# Design review: an antibody Fv against Pseudomonas Rhs2d

The starting design was an antibody Fv modelled around the C-terminal end of its target, a sequence from Pseudomonas Rhs2d.

Target: MSKYYTSQFVWKNIDEKRAVRYLCFFDLSSKKYAVQNAEFFYLPINSQRLLEADVNGIELFIDTSPLERCDWFDDLLEAVEDHDLIF

Starting design: VH: QVQLVQSGAEVKKPGASVKVSCKASGYGFSNLAINWMRQAPGQGLEWMGWINPLNGDTTYADKFQGRVTFTLDTSISTAYMELSRLRSDDTAVYYCARKDPKNKAAGFIYWGQGTLVTVSS VL: DVVMTQSPLSLPVTLGQPASISCRSSQSVVKSSGKSLLHWYLQKPGQSPQLLIYLASNRFSGVPDRFSGSGSGTDFTLKISRVEAEDVGVYYCMQSPHFLHTFGQGTKLEIK

Predicted complex (target, then binder):
Amino acid sequence: MSKYYTSQFVWKNIDEKRAVRYLCFFDLSSKKYAVQNAEFFYLPINSQRLLEADVNGIELFIDTSPLERCDWFDDLLEAVEDHDLIF
Amino acid sequence: QVQLVQSGAEVKKPGASVKVSCKASGYGFSNLAINWMRQAPGQGLEWMGWINPLNGDTTYADKFQGRVTFTLDTSISTAYMELSRLRSDDTAVYYCARKDPKNKAAGFIYWGQGTLVTVSS
Amino acid sequence: DVVMTQSPLSLPVTLGQPASISCRSSQSVVKSSGKSLLHWYLQKPGQSPQLLIYLASNRFSGVPDRFSGSGSGTDFTLKISRVEAEDVGVYYCMQSPHFLHTFGQGTKLEIK
Repeated sequence: MSKYYTSQFVWKNIDEKRAVRYLCFFDLSSKKYAVQNAEFFYLPINSQRLLEADVNGIELFIDTSPLERCDWFDDLLEAVEDHDLIF
Repeated sequence: QVQLVQSGAEVKKPGASVKVSCKASGYGFSNLAINWMRQAPGQGLEWMGWINPLNGDTTYADKFQGRVTFTLDTSISTAYMELSRLRSDDTAVYYCARKDPKNKAAGFIYWGQGTLVTVSS
Repeated sequence: DVVMTQSPLSLPVTLGQPASISCRSSQSVVKSSGKSLLHWYLQKPGQSPQLLIYLASNRFSGVPDRFSGSGSGTDFTLKISRVEAEDVGVYYCMQSPHFLHTFGQGTKLEIK
């Protein structure tokens, strides 16, 4: 709980109707990146889906440390491509 | 050893729905998606979509969008696939499959035994 | 909407002879790491599919070394150096990049 991370979203288009948003962390101590989770969005977007996506990300962060839950990489793109493999 | 055990064969009439279960034994669910495939008699494998056990997020192949729903019951390590408004060309063996947490880059190495769904009038 | 095209769709082979199956993807399946997310499965009669080759060229555990995979980008090949009776079944390539999986049509290998 005393660890510090910065966070960012990485986005990727899947097609004309669909996109994925990755919630990524950068560990300020190790200088490594991880993707905690990916959320999928389908047109048309409603506010309930967006709320669910944000809630999921927050709940995961609180439930288990990103150090324990995530795989960590020197490169952000590598972290994203590794996360894609869970599907 | 991980096993995926599916529910038994089903016979349905056109217009009905079917719900196939897929129970993970051995160590339950992981954060890896459960994927669903089907195979009509004498035909090839067809990917239907996946569900992410971590957050319940789903992705469906375009062909099935609007007719298929994946759900989970994490308390019993079971995934479900429900296909509605059944047609005779939905007659197929339905499979669940999963990757190995220790080697996500490999393809699907754990497959259910398959569930035959027959749709006939 | 990636299309995977296998050739041939039917492959009668004499025991002990080599076999080769082609798989072509309508889009590249290569990640930035250089790896091709292309896998090969064998479905023996009456069985669920089983993984043979992953990442285009890696044999899965327990797969005999007479099986080999090659290719990158859009063109991939599965080879069997000497076909045995236990190799009968339908072979599928599958692309697995970005969340959406697509199987080829399948190649039915039979002993003639």

Nothing was measured in the lab; every structure and outcome was computed. Numbering is sequential along each chain, and residues without a heavy-chain or light-chain label are the target's.

Both chains hydrogen-bonded to the backbone of the terminal Phe87. The second heavy-chain loop lay along the strand carrying Phe40, while light-chain Phe99 sat against a largely hydrophobic patch.

## Trial 1: heavy-chain Asn35Phe and Trp50Met

The asparagine hydrogen-bonded to the Phe87 backbone; the tryptophan lay against Phe40 and Phe87. In this variant, predicted recognition was poorer than in the starting design, the first incumbent. Both replacements touched Phe87, but the hydrogen bond and the broad indole ring were gone, and either loss may have mattered.

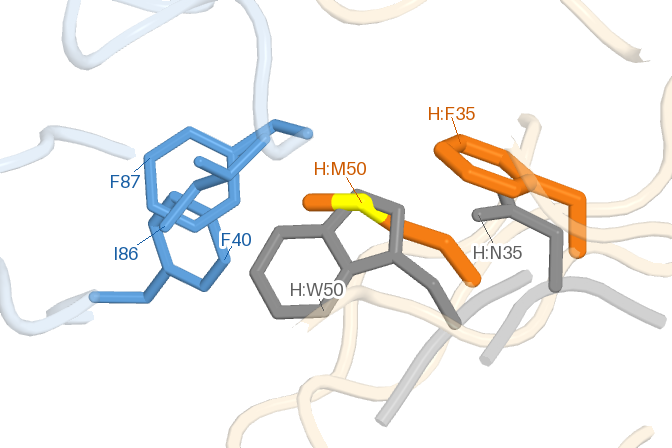
Heavy-chain Asn35Phe and Trp50Met near Phe40 and Phe87, with old side chains gray, new ones orange and target residues blue. In every panel, a dashed line is a polar contact in that particular model; some don't hold up in repeat predictions, and the text doesn't count them.

## Trial 2: light-chain Ser32His and His98Arg

The serine hydrogen-bonded to Glu81, the histidine to Asp84. The pair seemed binding-neutral in the prediction and was not kept. The new histidine rested on Leu77 and Glu81, perhaps offsetting lost side-chain hydrogen bonds; the arginine only grazed Ile14.

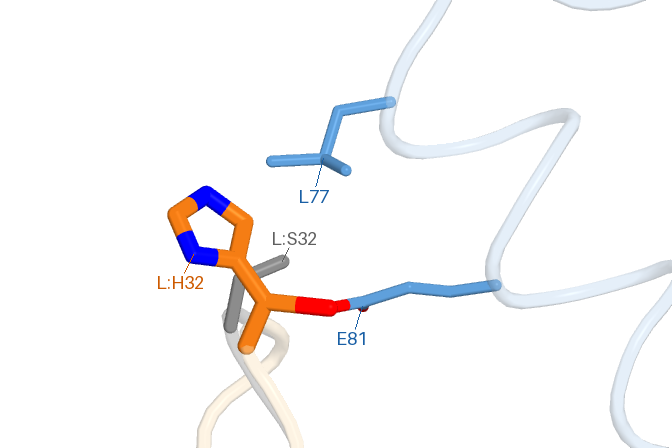
Light-chain Ser32His with Leu77 and Glu81.

## Trial 3: heavy-chain Thr58Pro and Lys104Thr

The threonine's backbone hydrogen-bonded to Tyr42; the lysine formed salt bridges with Asp71 and Asp82. The computed consequence for complex formation was a large loss. No reliable pose emerged, plausibly because proline constrains the backbone and threonine cannot pair charges with aspartate.

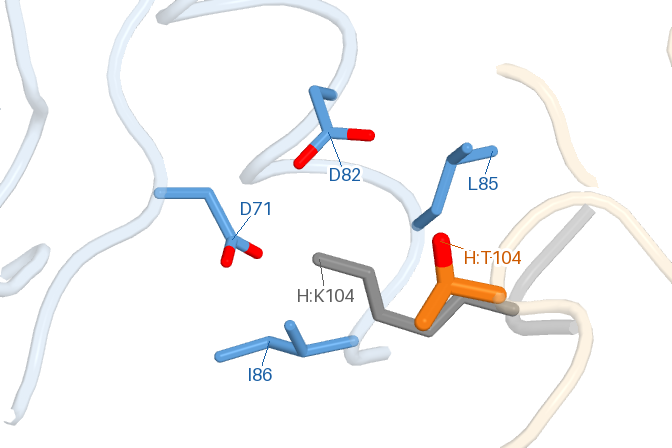
Heavy-chain Lys104Thr overlaid on the incumbent's pose, near Asp71 and Asp82.

## Trial 4: heavy-chain Leu32Trp and light-chain Phe99Tyr

The leucine touched Ile86; the phenylalanine nestled among Lys12, Ile14, Val20, Phe40, Asp84 and Phe87. Modelled recognition fell below the incumbent's. The tryptophan still touched Ile86, and the tyrosine added hydrogen bonds to Tyr22 and Asp84, so the contacts did not explain the decline.

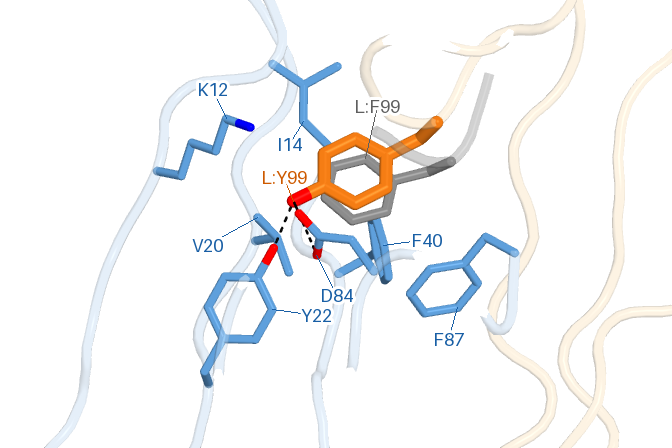
Light-chain Phe99Tyr with Tyr22, Phe40 and Asp84.

## Trial 5: heavy-chain Leu32Gln and Asn35Leu

The original residues met Ile86 and the Phe87 backbone, respectively. These mutations seemed to hurt predicted binding badly. The pose was uncertain, but a polar group facing isoleucine and a hydrocarbon replacing a hydrogen-bond donor were both plausible mismatches.

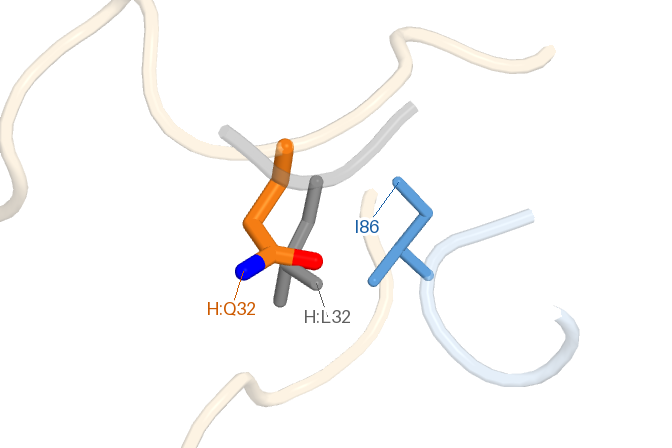
Heavy-chain Leu32Gln overlaid on the incumbent's pose, beside Ile86.

## Trial 6: heavy-chain Asn31Ile and Lys99Trp

The asparagine brushed Ile86; the lysine hydrogen-bonded to the Leu85 backbone. For complex formation, the prediction was a loss. The Fv could not be placed with confidence; a bulky ring may have suited the lysine's polar site poorly.

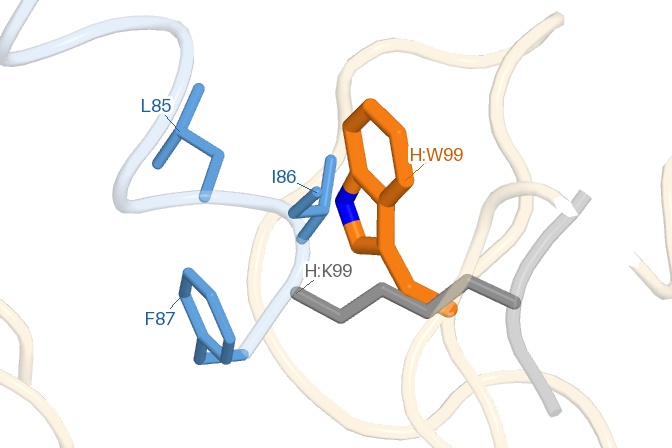
Heavy-chain Lys99Trp with Leu85, Ile86 and Phe87.

## Trial 7: heavy-chain Ala33Thr and light-chain Phe99Glu

The alanine paired backbones with Ile86 and touched Phe87; the phenylalanine covered the hydrophobic patch. Predicted recognition was far poorer than the incumbent's. No dependable pose resulted, possibly reflecting charge on a nonpolar surface or crowding near Phe87.

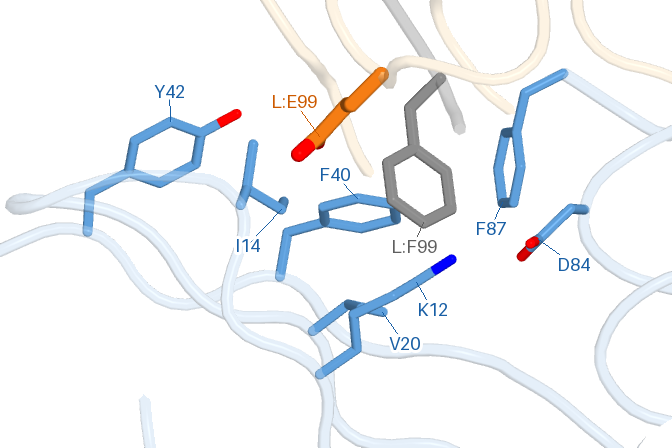
Light-chain Phe99Glu overlaid on the incumbent's pose, near Ile14, Val20 and Phe40.

## Trial 8: heavy-chain Trp50Tyr and Asn55Tyr

The tryptophan contacted Phe40 and Phe87; the asparagine hydrogen-bonded to Glu39. The pair appeared to weaken modelled binding. Placement was unreliable, leaving reduced aromatic coverage and added bulk beside Glu39 as conjectures.

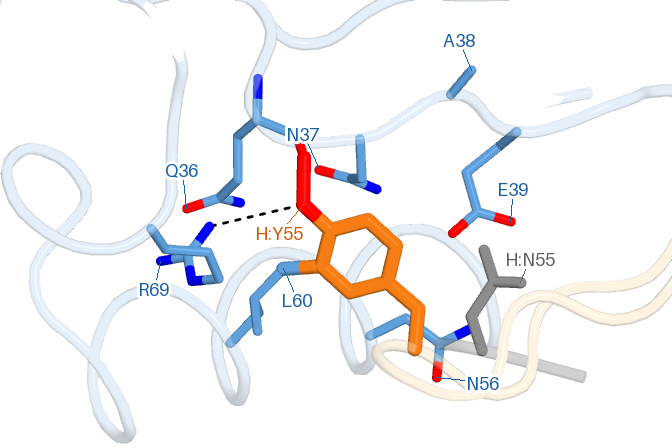
Heavy-chain Asn55Tyr with Ala38, Glu39 and Asn56.

## Trial 9: light-chain Ser32Gln and Leu100Met

The serine hydrogen-bonded to Glu81; the leucine leaned on Arg18. The computed effect on complex formation was a gain, and this variant became the incumbent. The glutamine kept the backbone hydrogen bond and reached Leu77, while the methionine only skimmed Arg18, which lost its salt bridge to heavy-chain Asp62. Added packing may have helped, although trial 2 reached Leu77 without a net benefit.

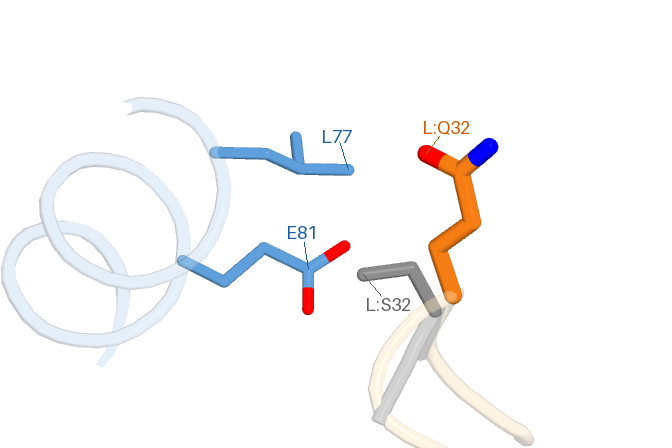
Light-chain Ser32Gln with Leu77 and Glu81.

## Trial 10: heavy-chain Ala105Met and light-chain Phe99Glu

The alanine scarcely reached Leu85; the phenylalanine occupied the hydrophobic patch. Recognition was predicted to be much poorer than the incumbent's. As in trial 7, the pose was unresolved, casting suspicion on the shared glutamate without isolating it.

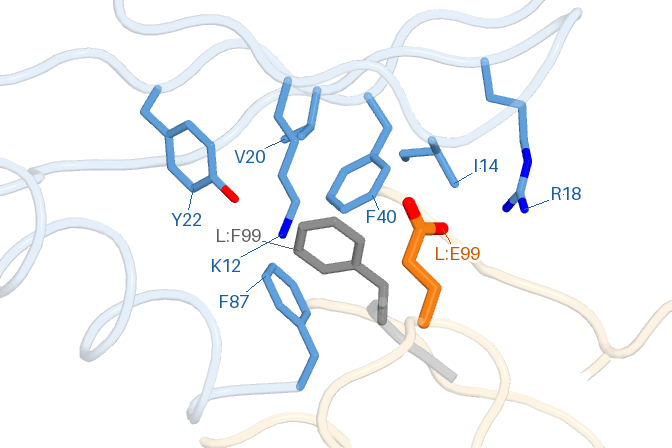
Light-chain Phe99Glu overlaid on the incumbent's pose, near Val20, Phe40 and Phe87.

## Trial 11: heavy-chain Asp57Val and light-chain Phe99Trp

The aspartate hydrogen-bonded to the Phe40 backbone and formed a salt bridge with Arg49; the phenylalanine also touched Phe40. Predicted binding seemed to suffer greatly. The valine lost both polar links, perhaps outweighing the tryptophan's new hydrogen bonds to Tyr22 and Asp84, though the larger ring may also have hurt.

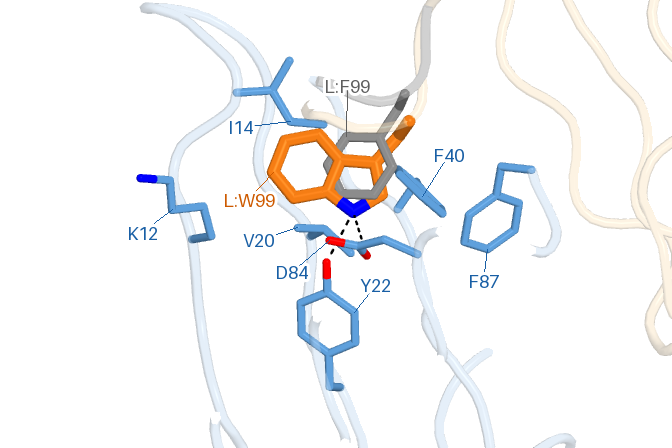
Light-chain Phe99Trp with Tyr22, Phe40 and Asp84.

## Trial 12: heavy-chain Leu54Glu and light-chain Ser33His

The leucine rested against Asn37 and Leu60; the serine's backbone hydrogen-bonded to Glu81. Complex formation showed a predicted gain, and both mutations were carried forward. The glutamate still touched Leu60, and the histidine met Glu78, possibly a useful foothold on that acidic helix. Light-chain Lys31 lost its salt bridge to Asp84, however, so the contacts gave no clear explanation.

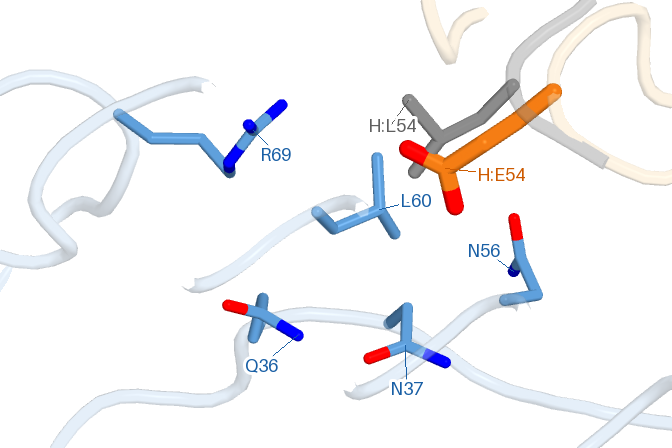
Heavy-chain Leu54Glu with Asn37, Asn56 and Leu60.

## Trial 13: heavy-chain Asn35Met and Asp57Gln

The asparagine held the Phe87 backbone; the aspartate engaged Phe40 and Arg49. Computed recognition dropped far below the incumbent's. The methionine found no lasting contact, and the glutamine hydrogen-bonded to Glu39, apparently a poor exchange for the backbone bonds and salt bridge.

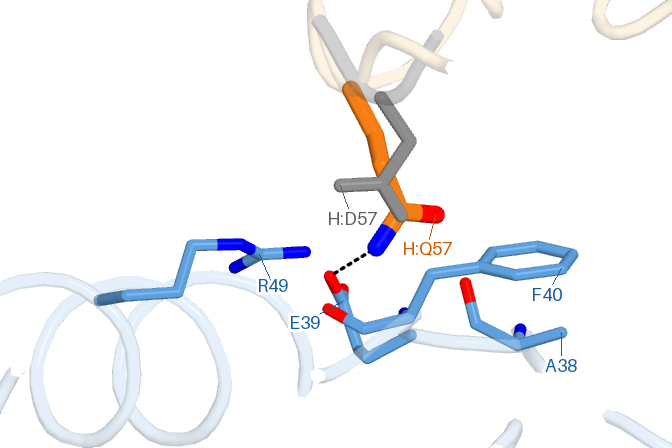
Heavy-chain Asp57Gln with Glu39, Phe40 and Arg49.

## Trial 14: heavy-chain Asn35Val and light-chain Leu37Lys

The asparagine hydrogen-bonded to Phe87; the leucine lightly touched Leu85. The pair looked very damaging to predicted binding. No trustworthy pose emerged, perhaps because valine's side chain cannot hydrogen-bond or because lysine brought charge beside Leu85.

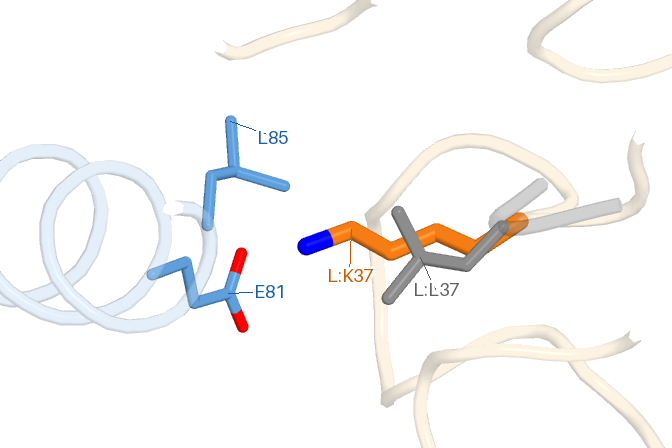
Light-chain Leu37Lys overlaid on the incumbent's pose, near Glu81 and Leu85.

## Trial 15: heavy-chain Phe108Asn and light-chain Lys35Arg

Neither original residue contacted the target consistently. The modelled consequence for complex formation was a large loss. The pose was uncertain and contacts offered no explanation; the phenylalanine may have supported its loop or the pairing of the chains.

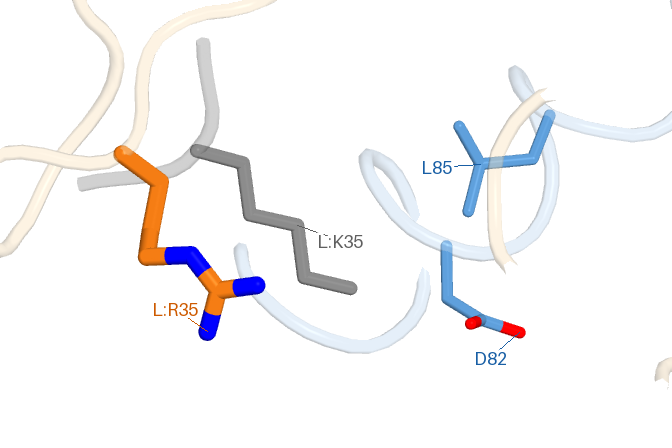
Light-chain Lys35Arg overlaid on the incumbent's pose, near Asp82 and Leu85.

## Trial 16: heavy-chain Leu32Met and Thr59Ile

The leucine contacted Ile86; the threonine grazed Arg18, Phe40 and Tyr42. Predicted recognition improved over the incumbent, which this variant replaced. The methionine stayed on Ile86, the isoleucine settled against Phe40, and heavy-chain Glu54 gained a hydrogen bond to Asn56. Heavy-chain Asn55 and Asp57 no longer met Glu39. Fuller hydrophobic packing and less repulsion between acids may both have contributed.

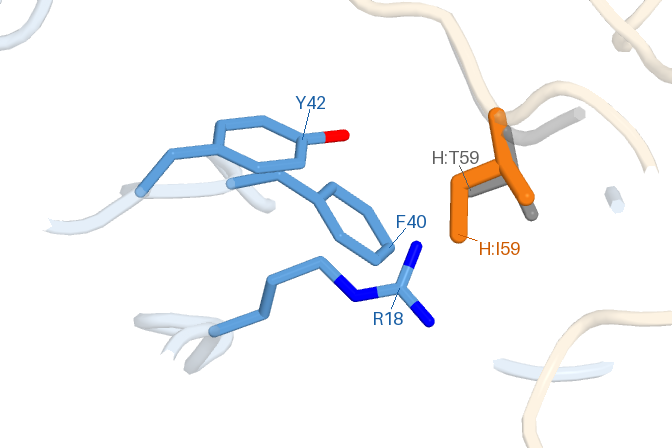
Heavy-chain Thr59Ile with Arg18, Phe40 and Tyr42.

## Trial 17: heavy-chain Asn52Asp and Asp57Leu

The asparagine touched Phe87; the aspartate linked the Phe40 backbone and Arg49. These mutations seemed to weaken computed binding sharply. The new aspartate still touched Phe87, while the leucine lay against Glu39 and Phe40 without either polar link. Neighbouring hydrogen bonds to Ala38 and Asn56 also vanished, suggesting a loosened loop.

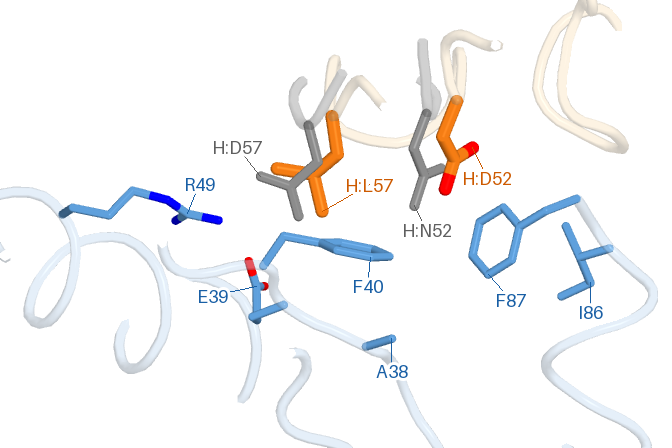
Heavy-chain Asn52Asp and Asp57Leu with Phe40, Arg49 and Phe87.

## Trial 18: heavy-chain Asp57Thr and light-chain Leu37Phe

The aspartate held Phe40 and Arg49; the leucine now sat against Leu85. The predicted result for complex formation was a large loss. The replacements still touched Phe40 and Leu85, so the missing salt bridge and backbone hydrogen bond were the likelier cause, though the added ring could not be excluded.

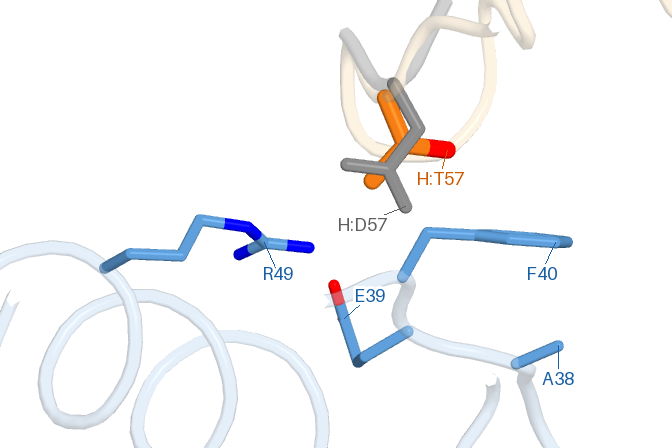
Heavy-chain Asp57Thr with Phe40 and Arg49.

## The resulting design and the target's preferences

The trial 16 variant was best overall, with a confidently modelled interface and far better predicted binding than the start. It carried heavy-chain Leu32Met, Leu54Glu and Thr59Ile, and light-chain Ser32Gln, Ser33His and Leu100Met.

Final design: VH: QVQLVQSGAEVKKPGASVKVSCKASGYGFSNMAINWMRQAPGQGLEWMGWINPENGDTIYADKFQGRVTFTLDTSISTAYMELSRLRSDDTAVYYCARKDPKNKAAGFIYWGQGTLVTVSS VL: DVVMTQSPLSLPVTLGQPASISCRSSQSVVKQHGKSLLHWYLQKPGQSPQLLIYLASNRFSGVPDRFSGSGSGTDFTLKISRVEAEDVGVYYCMQSPHFMHTFGQGTKLEIK

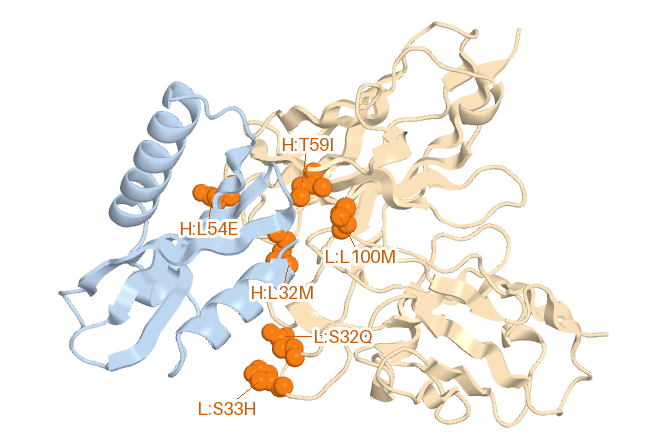
The final complex, with the target pale blue, the binder pale orange and mutated side chains as orange spheres.

Because mutations came in pairs, preferences at single positions remained inferences. The predictions favored hydrogen bonds to the target's terminal backbone from heavy-chain Ala33, Asn35 and Lys99 and light-chain His101. They also favored matched charges, with heavy-chain Asp57 facing Arg49 and heavy-chain Lys104 facing Asp71 and Asp82.

Around Phe40 and Leu85 through Phe87, they favored hydrophobic side chains: heavy-chain Met32, Trp50 and Ile59, and light-chain Leu37 and Phe99. The edges accepted polar replacements, with heavy-chain Glu54 hydrogen-bonding to Asn56, light-chain His33 hydrogen-bonding to Glu78, and light-chain Gln32 ending up against Leu85.

The predictions disfavored every variant that replaced heavy-chain Asn35, heavy-chain Asp57 or light-chain Phe99. They argued against trading those polar anchors for packing alone, and against putting charge, a hydroxyl or a larger ring on the hydrophobic patch.